A tryptophan, the lone aromatic residue of the site, sits on a helix among leucines and polar side chains, with a second helical stretch and several loops nearby. The target is a DUF559 domain-containing protein from Alphaproteobacteria, possibly just one domain of it, and the binder is an antibody Fv. All structures and outcomes here come from computation, and no affinity has been measured.

Target: MSRSDRAAARNVAVLRARALRRTPSLPEGLLWQVLRTRPGDLKFRFQHPFERCTVDFYCPAARMVVEVDGDSHTMGSNPQRDAARDRWLATKGLHVLRFDAADVLRDVESVLRAILLAARR

Starting antibody: VH: EVQLQQSGPGLVKPSQTLSLTCAISGDSISTKFSLWNWIRQSPSRGLEWLGRTFYDNGWSNDYAVSVKSRITINPDTSKNQFSLQLNSVTPEDTAVYYCARRMLIKLSDGPSEAEVVWGQGTMVTVSS VL: QAVVTQPASVSGSPGQSITISCTGTSSDVEGLGLVSWYQQHPGKAPKLIIYEVSKRPSGISYRFSGSKSGNTASLTISGLQAEDEANYYCSSFSFRFSFGGGTKVTVL

In silico complex, binder last:
């Protein structure tokens, strides 16, 4: 496969990811408003595509994925699907942090602090 | 182009309920990511956030701890308005009251959306 | 109730530059989120003049600029004019929408 073929394939993947992006939930949007400012000099990417999944937030420098889970009181969870996804991400050398939507709404500053502390390790 | 127009009485007797209304034009009260706030201002306390209502898969309210026992904020989608009710007022509740729309999340890079739009303010005096 | 602290007053002569500080109460979180600045003349509603630390809404004079270093945000007014005499409030980003105590700017 030529170099130009690989570049074209990456461009198609980027365009497809943009077309598949969904409107964020309010907790995801709230967290993104903070993370997009590059806190701690860290760059985060919103709704970042990997081969088998799209994650809420990705920090390449910290090799870290951040996920906002729905309110467990009002929405069902799928722990087996989440665990399989986390295992796959771990095979890529990525750490996954998960936060409840309610915690993000209650205190986004504490969530940010936890993210920054985890990124330093 | 979002505009907020306030209405309500400027004089309220102690122990009664303060009631104000904020009418919205140029946008829907149900717009996702819009937070519809009440804020008051007095010389002694400056700008003080009281609470808000917002729509995110249903209506939710959030109130400041200092007034949580006395405050109600209600959306009215049919009139595109939201209201403030503050019960059991005292002279310490005398202030200029503002409604404000806060756009929490920008979905585009457009420069035209203001982060916050304020109503004109309503002076409310609590006195016998 | 304010999460941030401002000086009570600042003064300057016409044509000078002045700076108003806004310092977060938590020093261990870089850039306590996004900072906004509001100008308020007597009898009027607050007016947004700076958002996201340094951005100006349409119609706001370039004489107003914002910056942040560490846990302190700053509003600078260059070419000070009589109409700049007002109260100025900073607000750090939070879900609950909080304000500093305000700074009265006097033009001498």
């Amino acid at each position: 496969m030529s170099r130009s073929d690989r570049a074209a394939a990456r461009n198609v993947a980027v365009l497809r990811a943009r077309a598949l992006r969904r409107t964020p939930s309010l907790p995801e949007g709230l967290l993104w408003q903070v993370l997009r400012t590059r806190p701690g000099d860290l760059k985060f990417r919103f709704q970042h595509p990997f081969e088998r999944c799209t994650v809420d937030f990705y920090c390449p420098a910290a090799r870290m994925v951040v996920e906002v889970d729905g309110d467990s009181h009002t929405m069902g969870s799928n722990p087996q699907r989440d665990a399989a996804r986390d295992r796959w991400l771990a095979t890529k050398g990525l750490h996954v942090l998960r936060f409840d939507a309610a915690d993000v709404l209650r205190d986004v500053e504490s969530v940010l602090r936890a993210i920054l502390l985890a990124a330093r390790r | 182009e979002v505009q907020l127009q306030q209405s309500g009485p400027g004089l309220v007797k102690p122990s009664q309920t303060l009631s104000l209304t904020c009418a919205i034009s140029g946008d829907s009260i149900s717009t996702k990511f819009s937070l519809w706030n009440w804020i008051r201002q007095s010389p002694s306390r400056g700008l003080e956030w009281l609470g808000r209502t917002f729509y995110d898969n249903g209506w939710s309210n959030d109130y400041a701890v200092s007034v949580k026992s006395r405050i109600t904020i209600n959306p009215d989608t049919s009139k595109n308005q939201f209201s403030l009710q503050l019960n059991s007022v005292t002279p310490e509740d005398t202030a200029v009251y503002y409604c404000a729309r806060r756009m929490l999340i920008k979905l585009s890079d457009g420069p035209s959306e203001a982060e916050v739009v304020w109503g004109q303010g309503t002076m409310v005096t609590v006195s016998s | 109730q304010a999460v941030v602290t401002q000086p009570a007053s600042v003064s300057g002569s016409p044509g000078q530059s002045i700076t108003i500080s806004c310092t977060g109460t938590s020093s261990d979180v870089e850039g306590l989120g996004l900072v906004s600045w509001y100008q308020q003349h007597p009898g009027k509603a607050p007016k947004l003049i700076i958002y996201e630390v340094s951005k100006r809404p349409s119609g706001i004079s370039y004489r107003f600029s914002g910056s942040k270093s560490g846990n302190t945000a700053s509003l600078t007014i260059s070419g000070l004019q009589a109409e700049d005499e007002a109260n100025y409030y900073c607000s750090s980003f939070s879900f609950r929408f909080s304000f500093g105590g305000g700074t009265k700017v006097t033009v001498l």

Numbering runs sequentially along each chain, without an antibody scheme. The starting antibody, which the prediction cannot place confidently on the target, is the initial working design.

The first trial is light-chain Phe93Arg in CDR-L3, where the phenylalanine has no contacts that can be trusted. The variant underperforms in silico. It too lacks a reliable pose, so the structure offers no explanation.

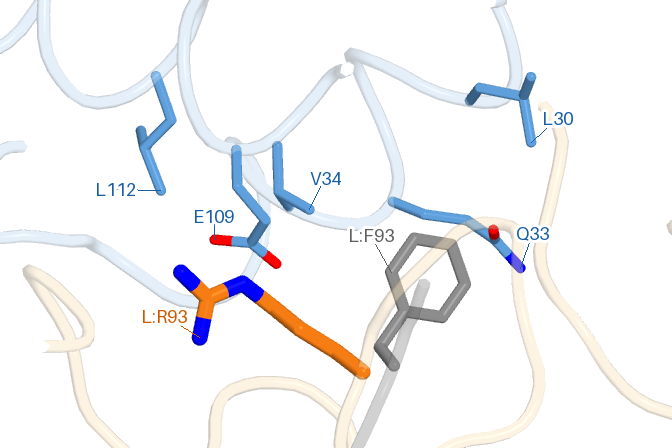
Light-chain Phe93Arg near target Leu30, Gln33 and Glu109, with the old side chain gray, the new one orange and target residues blue. In every panel, a dashed line is a polar contact in that particular model; only those that persist from model to model count as bonds in the text.

Light-chain Leu34Gln replaces a CDR-L1 leucine whose partners are likewise unknown. The modelled interaction gets weaker, and placement remains uncertain. The position may prefer a nonpolar side chain, but no contacts are available to confirm this.

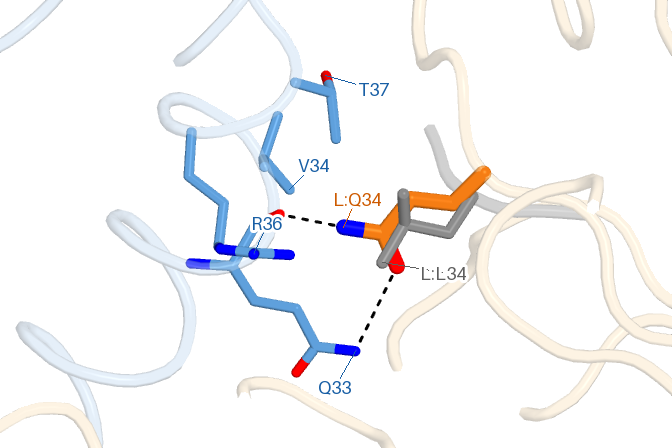
Light-chain Leu34Gln with target Gln33, Val34 and Thr37.

Heavy-chain Asp56Tyr alters CDR-H2, again at a residue with no dependable contacts. This variant outperforms the start in silico and becomes the working design. A confident pose appears, with the tyrosine lying against target Leu26, Pro27 and Leu105. A broad ring probably suits this hydrophobic patch better than a carboxylate, which is costly to strip of water.

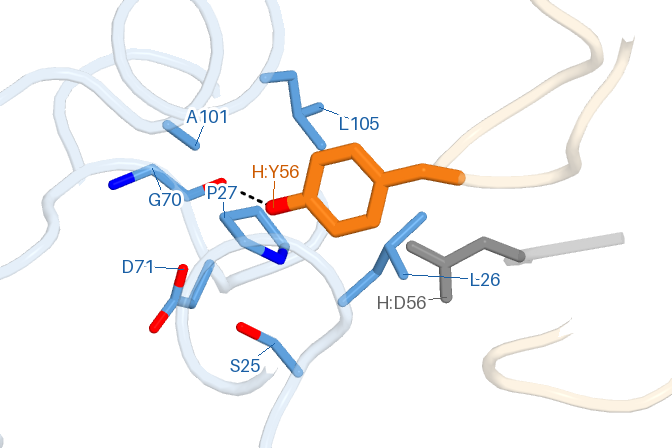
Heavy-chain Asp56Tyr with target Leu26, Pro27 and Leu105.

In CDR-H3, heavy-chain Leu104Tyr replaces a leucine resting on target Leu30 and Gln33. The modelled interaction weakens. The pose becomes uncertain again, perhaps because the ring is too large for the space against the helix.

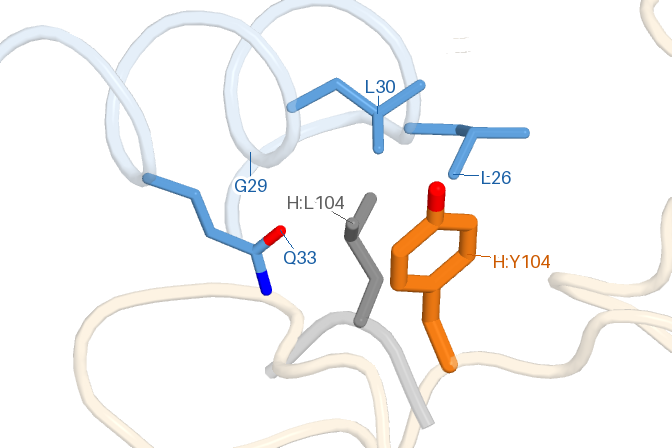
Heavy-chain Leu104Tyr with target Leu26, Gly29, Leu30 and Gln33.

Heavy-chain Leu104Lys exchanges the same leucine, on target Leu30 and Gln33, for a long, charged side chain. It underperforms in silico and also loses the confident pose. Taken together, the two substitutions suggest that this spot wants something compact and nonpolar, and the leucine stays.

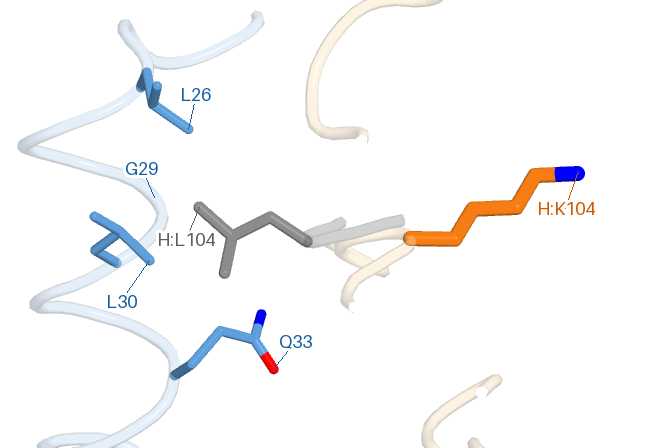
Heavy-chain Leu104Lys with target Leu26, Gly29, Leu30 and Gln33.

Light-chain Gly31Leu adds a side chain to CDR-L1 where the glycine makes no consistent contact. The modelled interaction gets stronger, and the mutation is carried forward. The leucine reaches target Val34 and Glu109, plausibly filling empty space between the helices. Even a glutamate offers a short hydrocarbon stem to lean on.

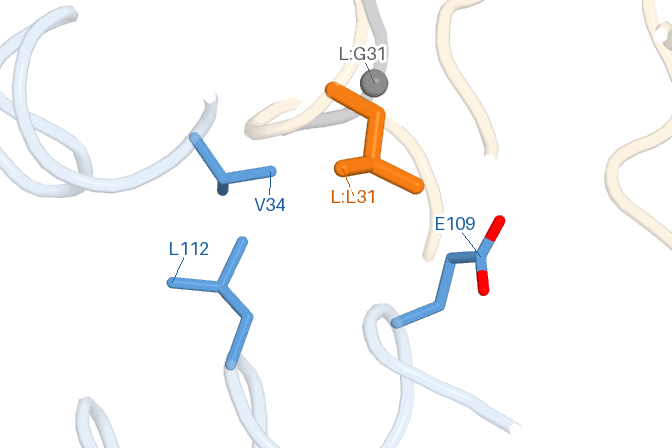
Light-chain Gly31Leu with target Val34, Glu109 and Leu112.

Heavy-chain Tyr56Gln removes the ring that covers target Leu26, Pro27 and Leu105. In silico, the result underperforms the working design. The glutamine still touches target Leu26 and hydrogen-bonds to its backbone, but leaves the other two residues. Elsewhere, heavy-chain Leu107 meets target Trp32 and light-chain Leu34 meets target Gln33. These gains apparently cannot replace the ring's coverage, so tyrosine stays.

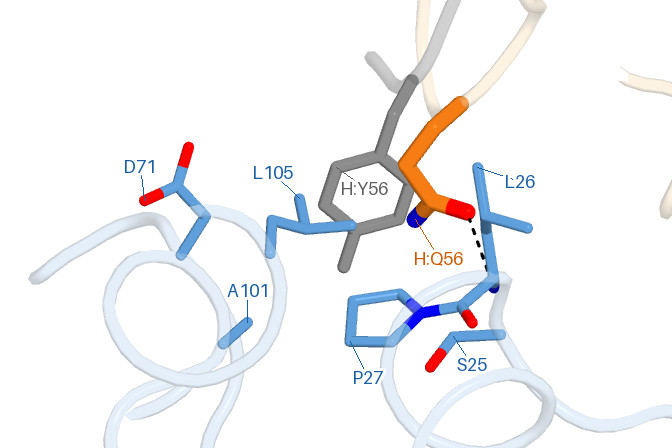
Heavy-chain Tyr56Gln with target Leu26, Pro27 and Leu105.

The next trial combines heavy-chain Leu104Val/light-chain Gly33Asn. The leucine currently contacts target Leu26 and Leu30, while the glycine only grazes target Thr37. The pair strengthens the modelled interaction, and both mutations enter the working design.

The valine keeps the leucine's partners and adds target Gly29, whose lack of a side chain allows a close approach. The asparagine rests on target Thr37 and hydrogen-bonds to the backbone there and at Arg38. CDR-L1 also rearranges: light-chain Leu31 gains a backbone hydrogen bond with target Gly40, while light-chain Glu30 leaves target Pro39 and Leu116. Snugger packing or the added hydrogen bonds could explain the gain, and neither mutation can be credited alone.

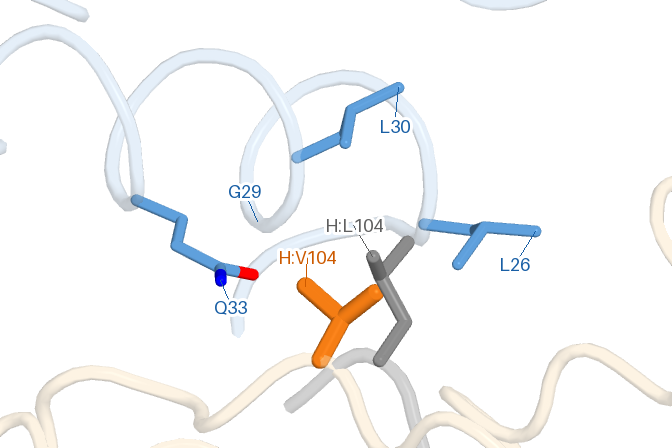
Heavy-chain Leu104Val with target Leu26, Gly29 and Leu30.

Light-chain Leu34Arg/Phe95Lys puts positive charges in place of residues touching target Val34 and Leu30, respectively. The modelled interaction gets weaker, so neither is kept. The arginine lies along target Gln33, Val34 and Thr37, and the lysine against target Arg106, with no salt bridge from either. Backbone hydrogen bonds to target Gly40 and Arg106 also disappear. Charges without partners are a plausible cause, though the blame cannot be divided.

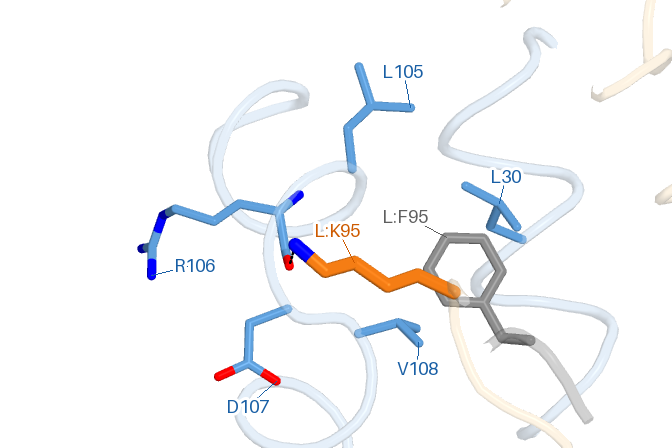
Light-chain Phe95Lys with target Leu30, Leu105 and Arg106.

Heavy-chain Phe33Met/Asn57Lys/Ile105Leu arrives together with light-chain Phe95Gly. Beforehand, heavy-chain Phe33 in CDR-H1 covers target Thr23, Pro24 and Leu26. Heavy-chain Asn57 and Ile105 just brush target Ser72 and Gln33, respectively, and light-chain Phe95 sits on target Leu30. The combination outperforms in silico and becomes the working design.

The methionine follows target Pro24, Ser25 and Leu26, the lysine hydrogen-bonds to the backbone of target Gly70, and the leucine settles on target Gly29 and Trp32. The glycine scarcely reaches target Val108, and CDR-L1 regains its packing on target Pro39 and Leu116 while giving up some backbone hydrogen bonds. Better nonpolar fit along the helix may be responsible, but no mutation is isolated. The ring at light-chain position 95 is evidently dispensable in this setting.

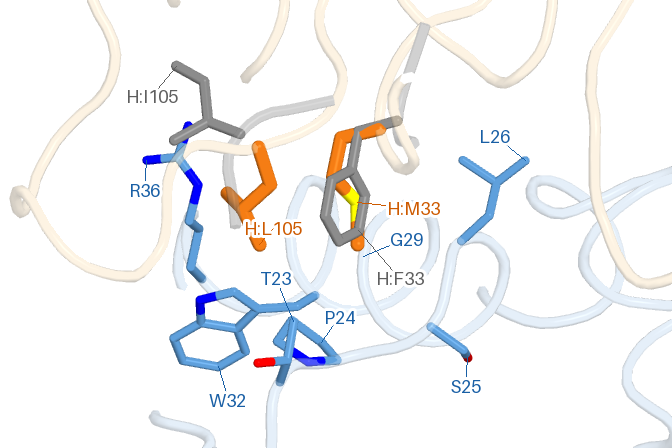
Heavy-chain Phe33Met/Ile105Leu with target Pro24, Leu26, Gly29 and Trp32.

Heavy-chain Ser108Asp changes a CDR-H3 residue with no lasting target contact. The modelled interaction is essentially unchanged, and the serine stays. The aspartate finds no partner either, so its charge probably remains in solvent.

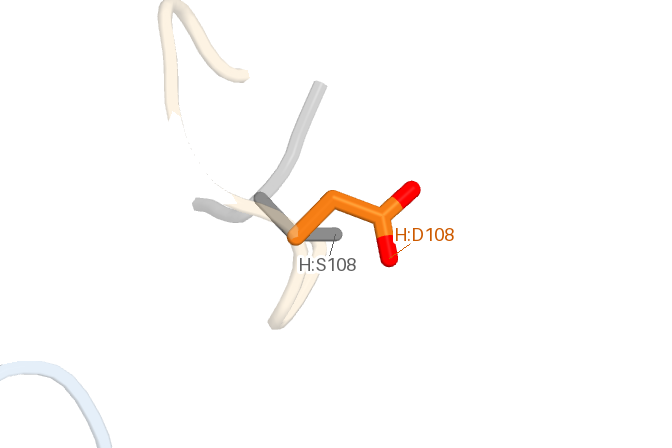
Heavy-chain Ser108Asp, with no target residue close enough to draw.

Heavy-chain Arg52Tyr/light-chain Leu34Asp replaces an arginine hydrogen-bonded to the backbone of target Leu105 and a leucine lying on target Gln33, Val34 and Thr37. The variant underperforms by a wide margin in silico, and no reliable pose survives. Losing the hydrogen bond, burying a carboxylate, or both could be responsible. Every polar replacement tried for light-chain Leu34 has come in a poorer design, although only glutamine was tested alone.

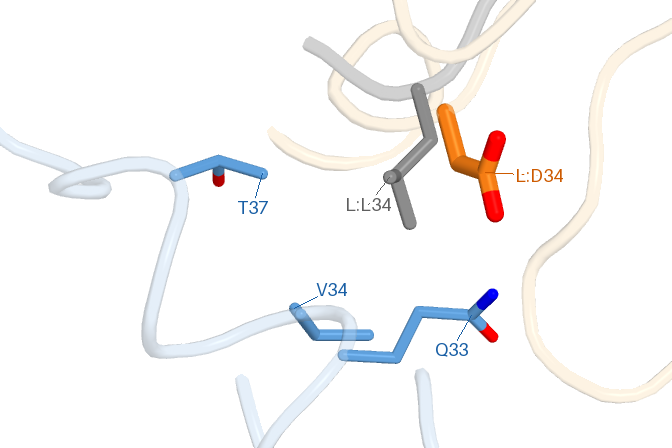
Light-chain Leu34Asp, laid onto the earlier design's pose, with target Gln33, Val34 and Thr37.

Heavy-chain Lys57Asn/Arg102Lys alters residues that hydrogen-bond to the target's Gly70 backbone and Gln33, respectively. The modelled interaction holds about level, and the working design stands. Both replacements make only glancing contact with those partners. Neither hydrogen bond seems essential, perhaps because water can satisfy the same groups.

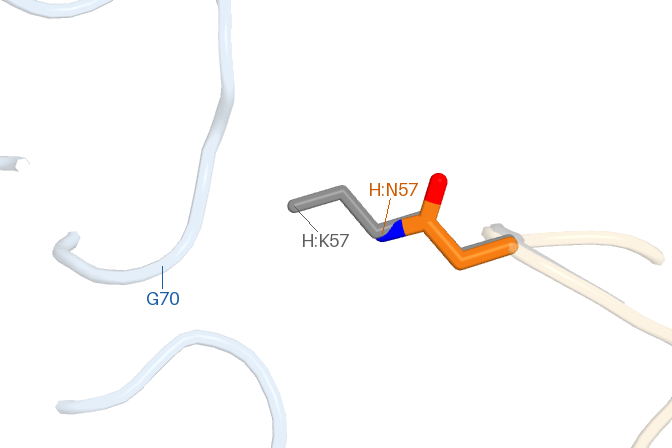
Heavy-chain Lys57Asn beside target Gly70.

With heavy-chain Lys106Val, the outgoing residue has no regular partner on the target. Performance in silico is much the same, and the mutation is not adopted. The valine picks up target Pro24, but heavy-chain Leu107 loses that contact, and the backbone of heavy-chain Val104 loses a hydrogen bond to target Gln33. The changes may simply cancel.

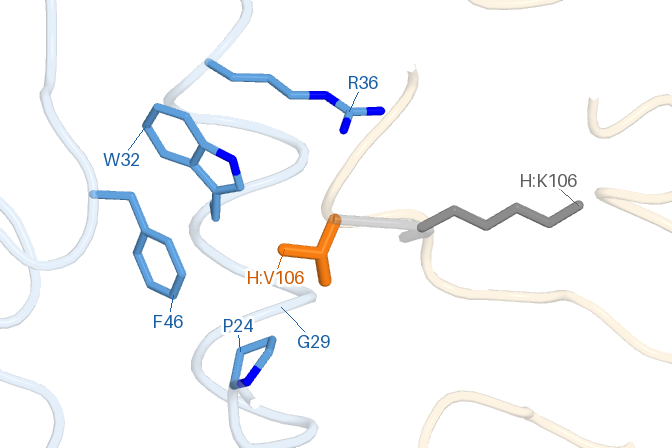
Heavy-chain Lys106Val with target Pro24, Gly29 and Trp32.

Heavy-chain Met103Leu/Leu107Ser replaces a methionine that skims target Gln33 and a leucine on target Pro24. The modelled interaction hardly shifts, so the working design is retained. Neither new residue keeps a steady contact, which suggests that these parts of CDR-H3 contribute little.

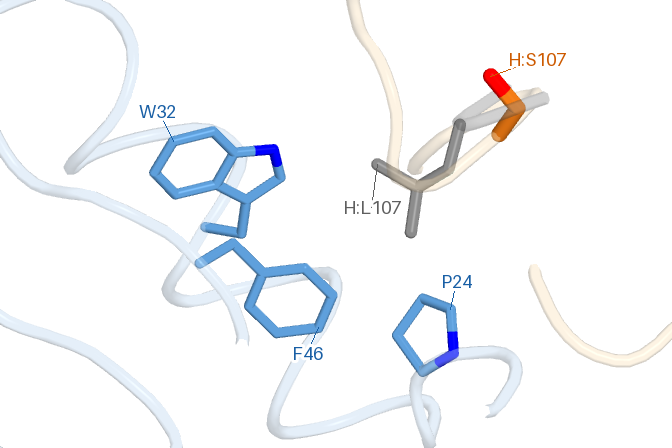
Heavy-chain Leu107Ser with target Pro24, Trp32 and Phe46.

Light-chain Ser94Val changes a CDR-L3 serine lying against target Glu109. It performs about equally in silico and is not carried forward. The valine keeps that contact and adds target Val34 and Val108. Why the extra packing brings no predicted gain is not apparent from the contacts.

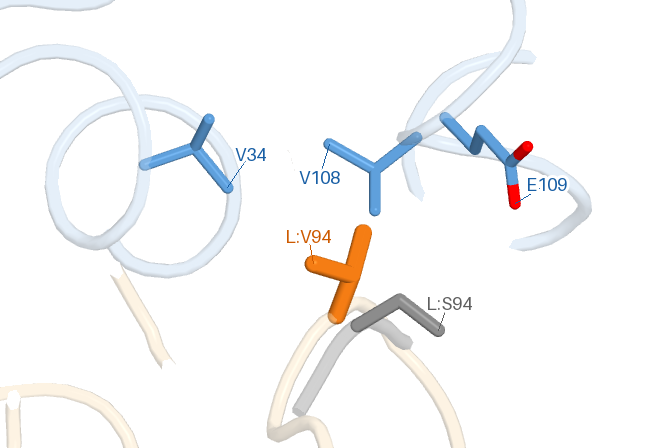
Light-chain Ser94Val with target Val34, Val108 and Glu109.

The best design overall carries heavy-chain Phe33Met/Asp56Tyr/Asn57Lys/Leu104Val/Ile105Leu and light-chain Gly31Leu/Gly33Asn/Phe95Gly. It far outperforms the start in silico and has a confidently predicted interface.

Final antibody: VH: EVQLQQSGPGLVKPSQTLSLTCAISGDSISTKMSLWNWIRQSPSRGLEWLGRTFYYKGWSNDYAVSVKSRITINPDTSKNQFSLQLNSVTPEDTAVYYCARRMVLKLSDGPSEAEVVWGQGTMVTVSS VL: QAVVTQPASVSGSPGQSITISCTGTSSDVELLNLVSWYQQHPGKAPKLIIYEVSKRPSGISYRFSGSKSGNTASLTISGLQAEDEANYYCSSFSGRFSFGGGTKVTVL

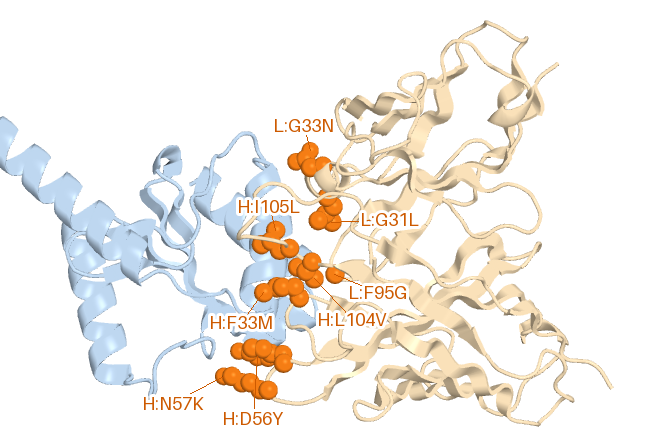
The whole final complex, with the target pale blue, the antibody pale orange and side chains that differ from the start as orange spheres.

The predictions favor well-fitted hydrophobic coverage of this target. The clearest single-mutation evidence supports an aromatic ring at heavy-chain 56, finally over target Pro27, Ala101 and Leu105, and a leucine at light-chain 31, finally against target Glu109 and Leu112. Heavy-chain 104 suits a compact aliphatic residue facing target Leu26, Gly29 and Leu30, and light-chain 34 is best left as leucine over target Gln33, Val34 and Thr37.

Heavy-chain Met33 on target Leu26, heavy-chain Leu105 on target Trp32, light-chain Asn33 hydrogen-bonded to target Thr37 and heavy-chain Arg52 bonded to the target's Leu105 backbone also belong to the favored interface, though none was tested alone. Salt bridges from light-chain Asp28 to target Arg113 and light-chain Glu52 to target Arg36 are present but untested.

The predictions disfavor aspartate or glutamine at heavy-chain 56, a large ring or a charge at heavy-chain 104, and probably polar residues at light-chain 34. The changes tried at heavy-chain 106 to 108 and light-chain 94 leave the modelled interaction about the same, even when they add a contact.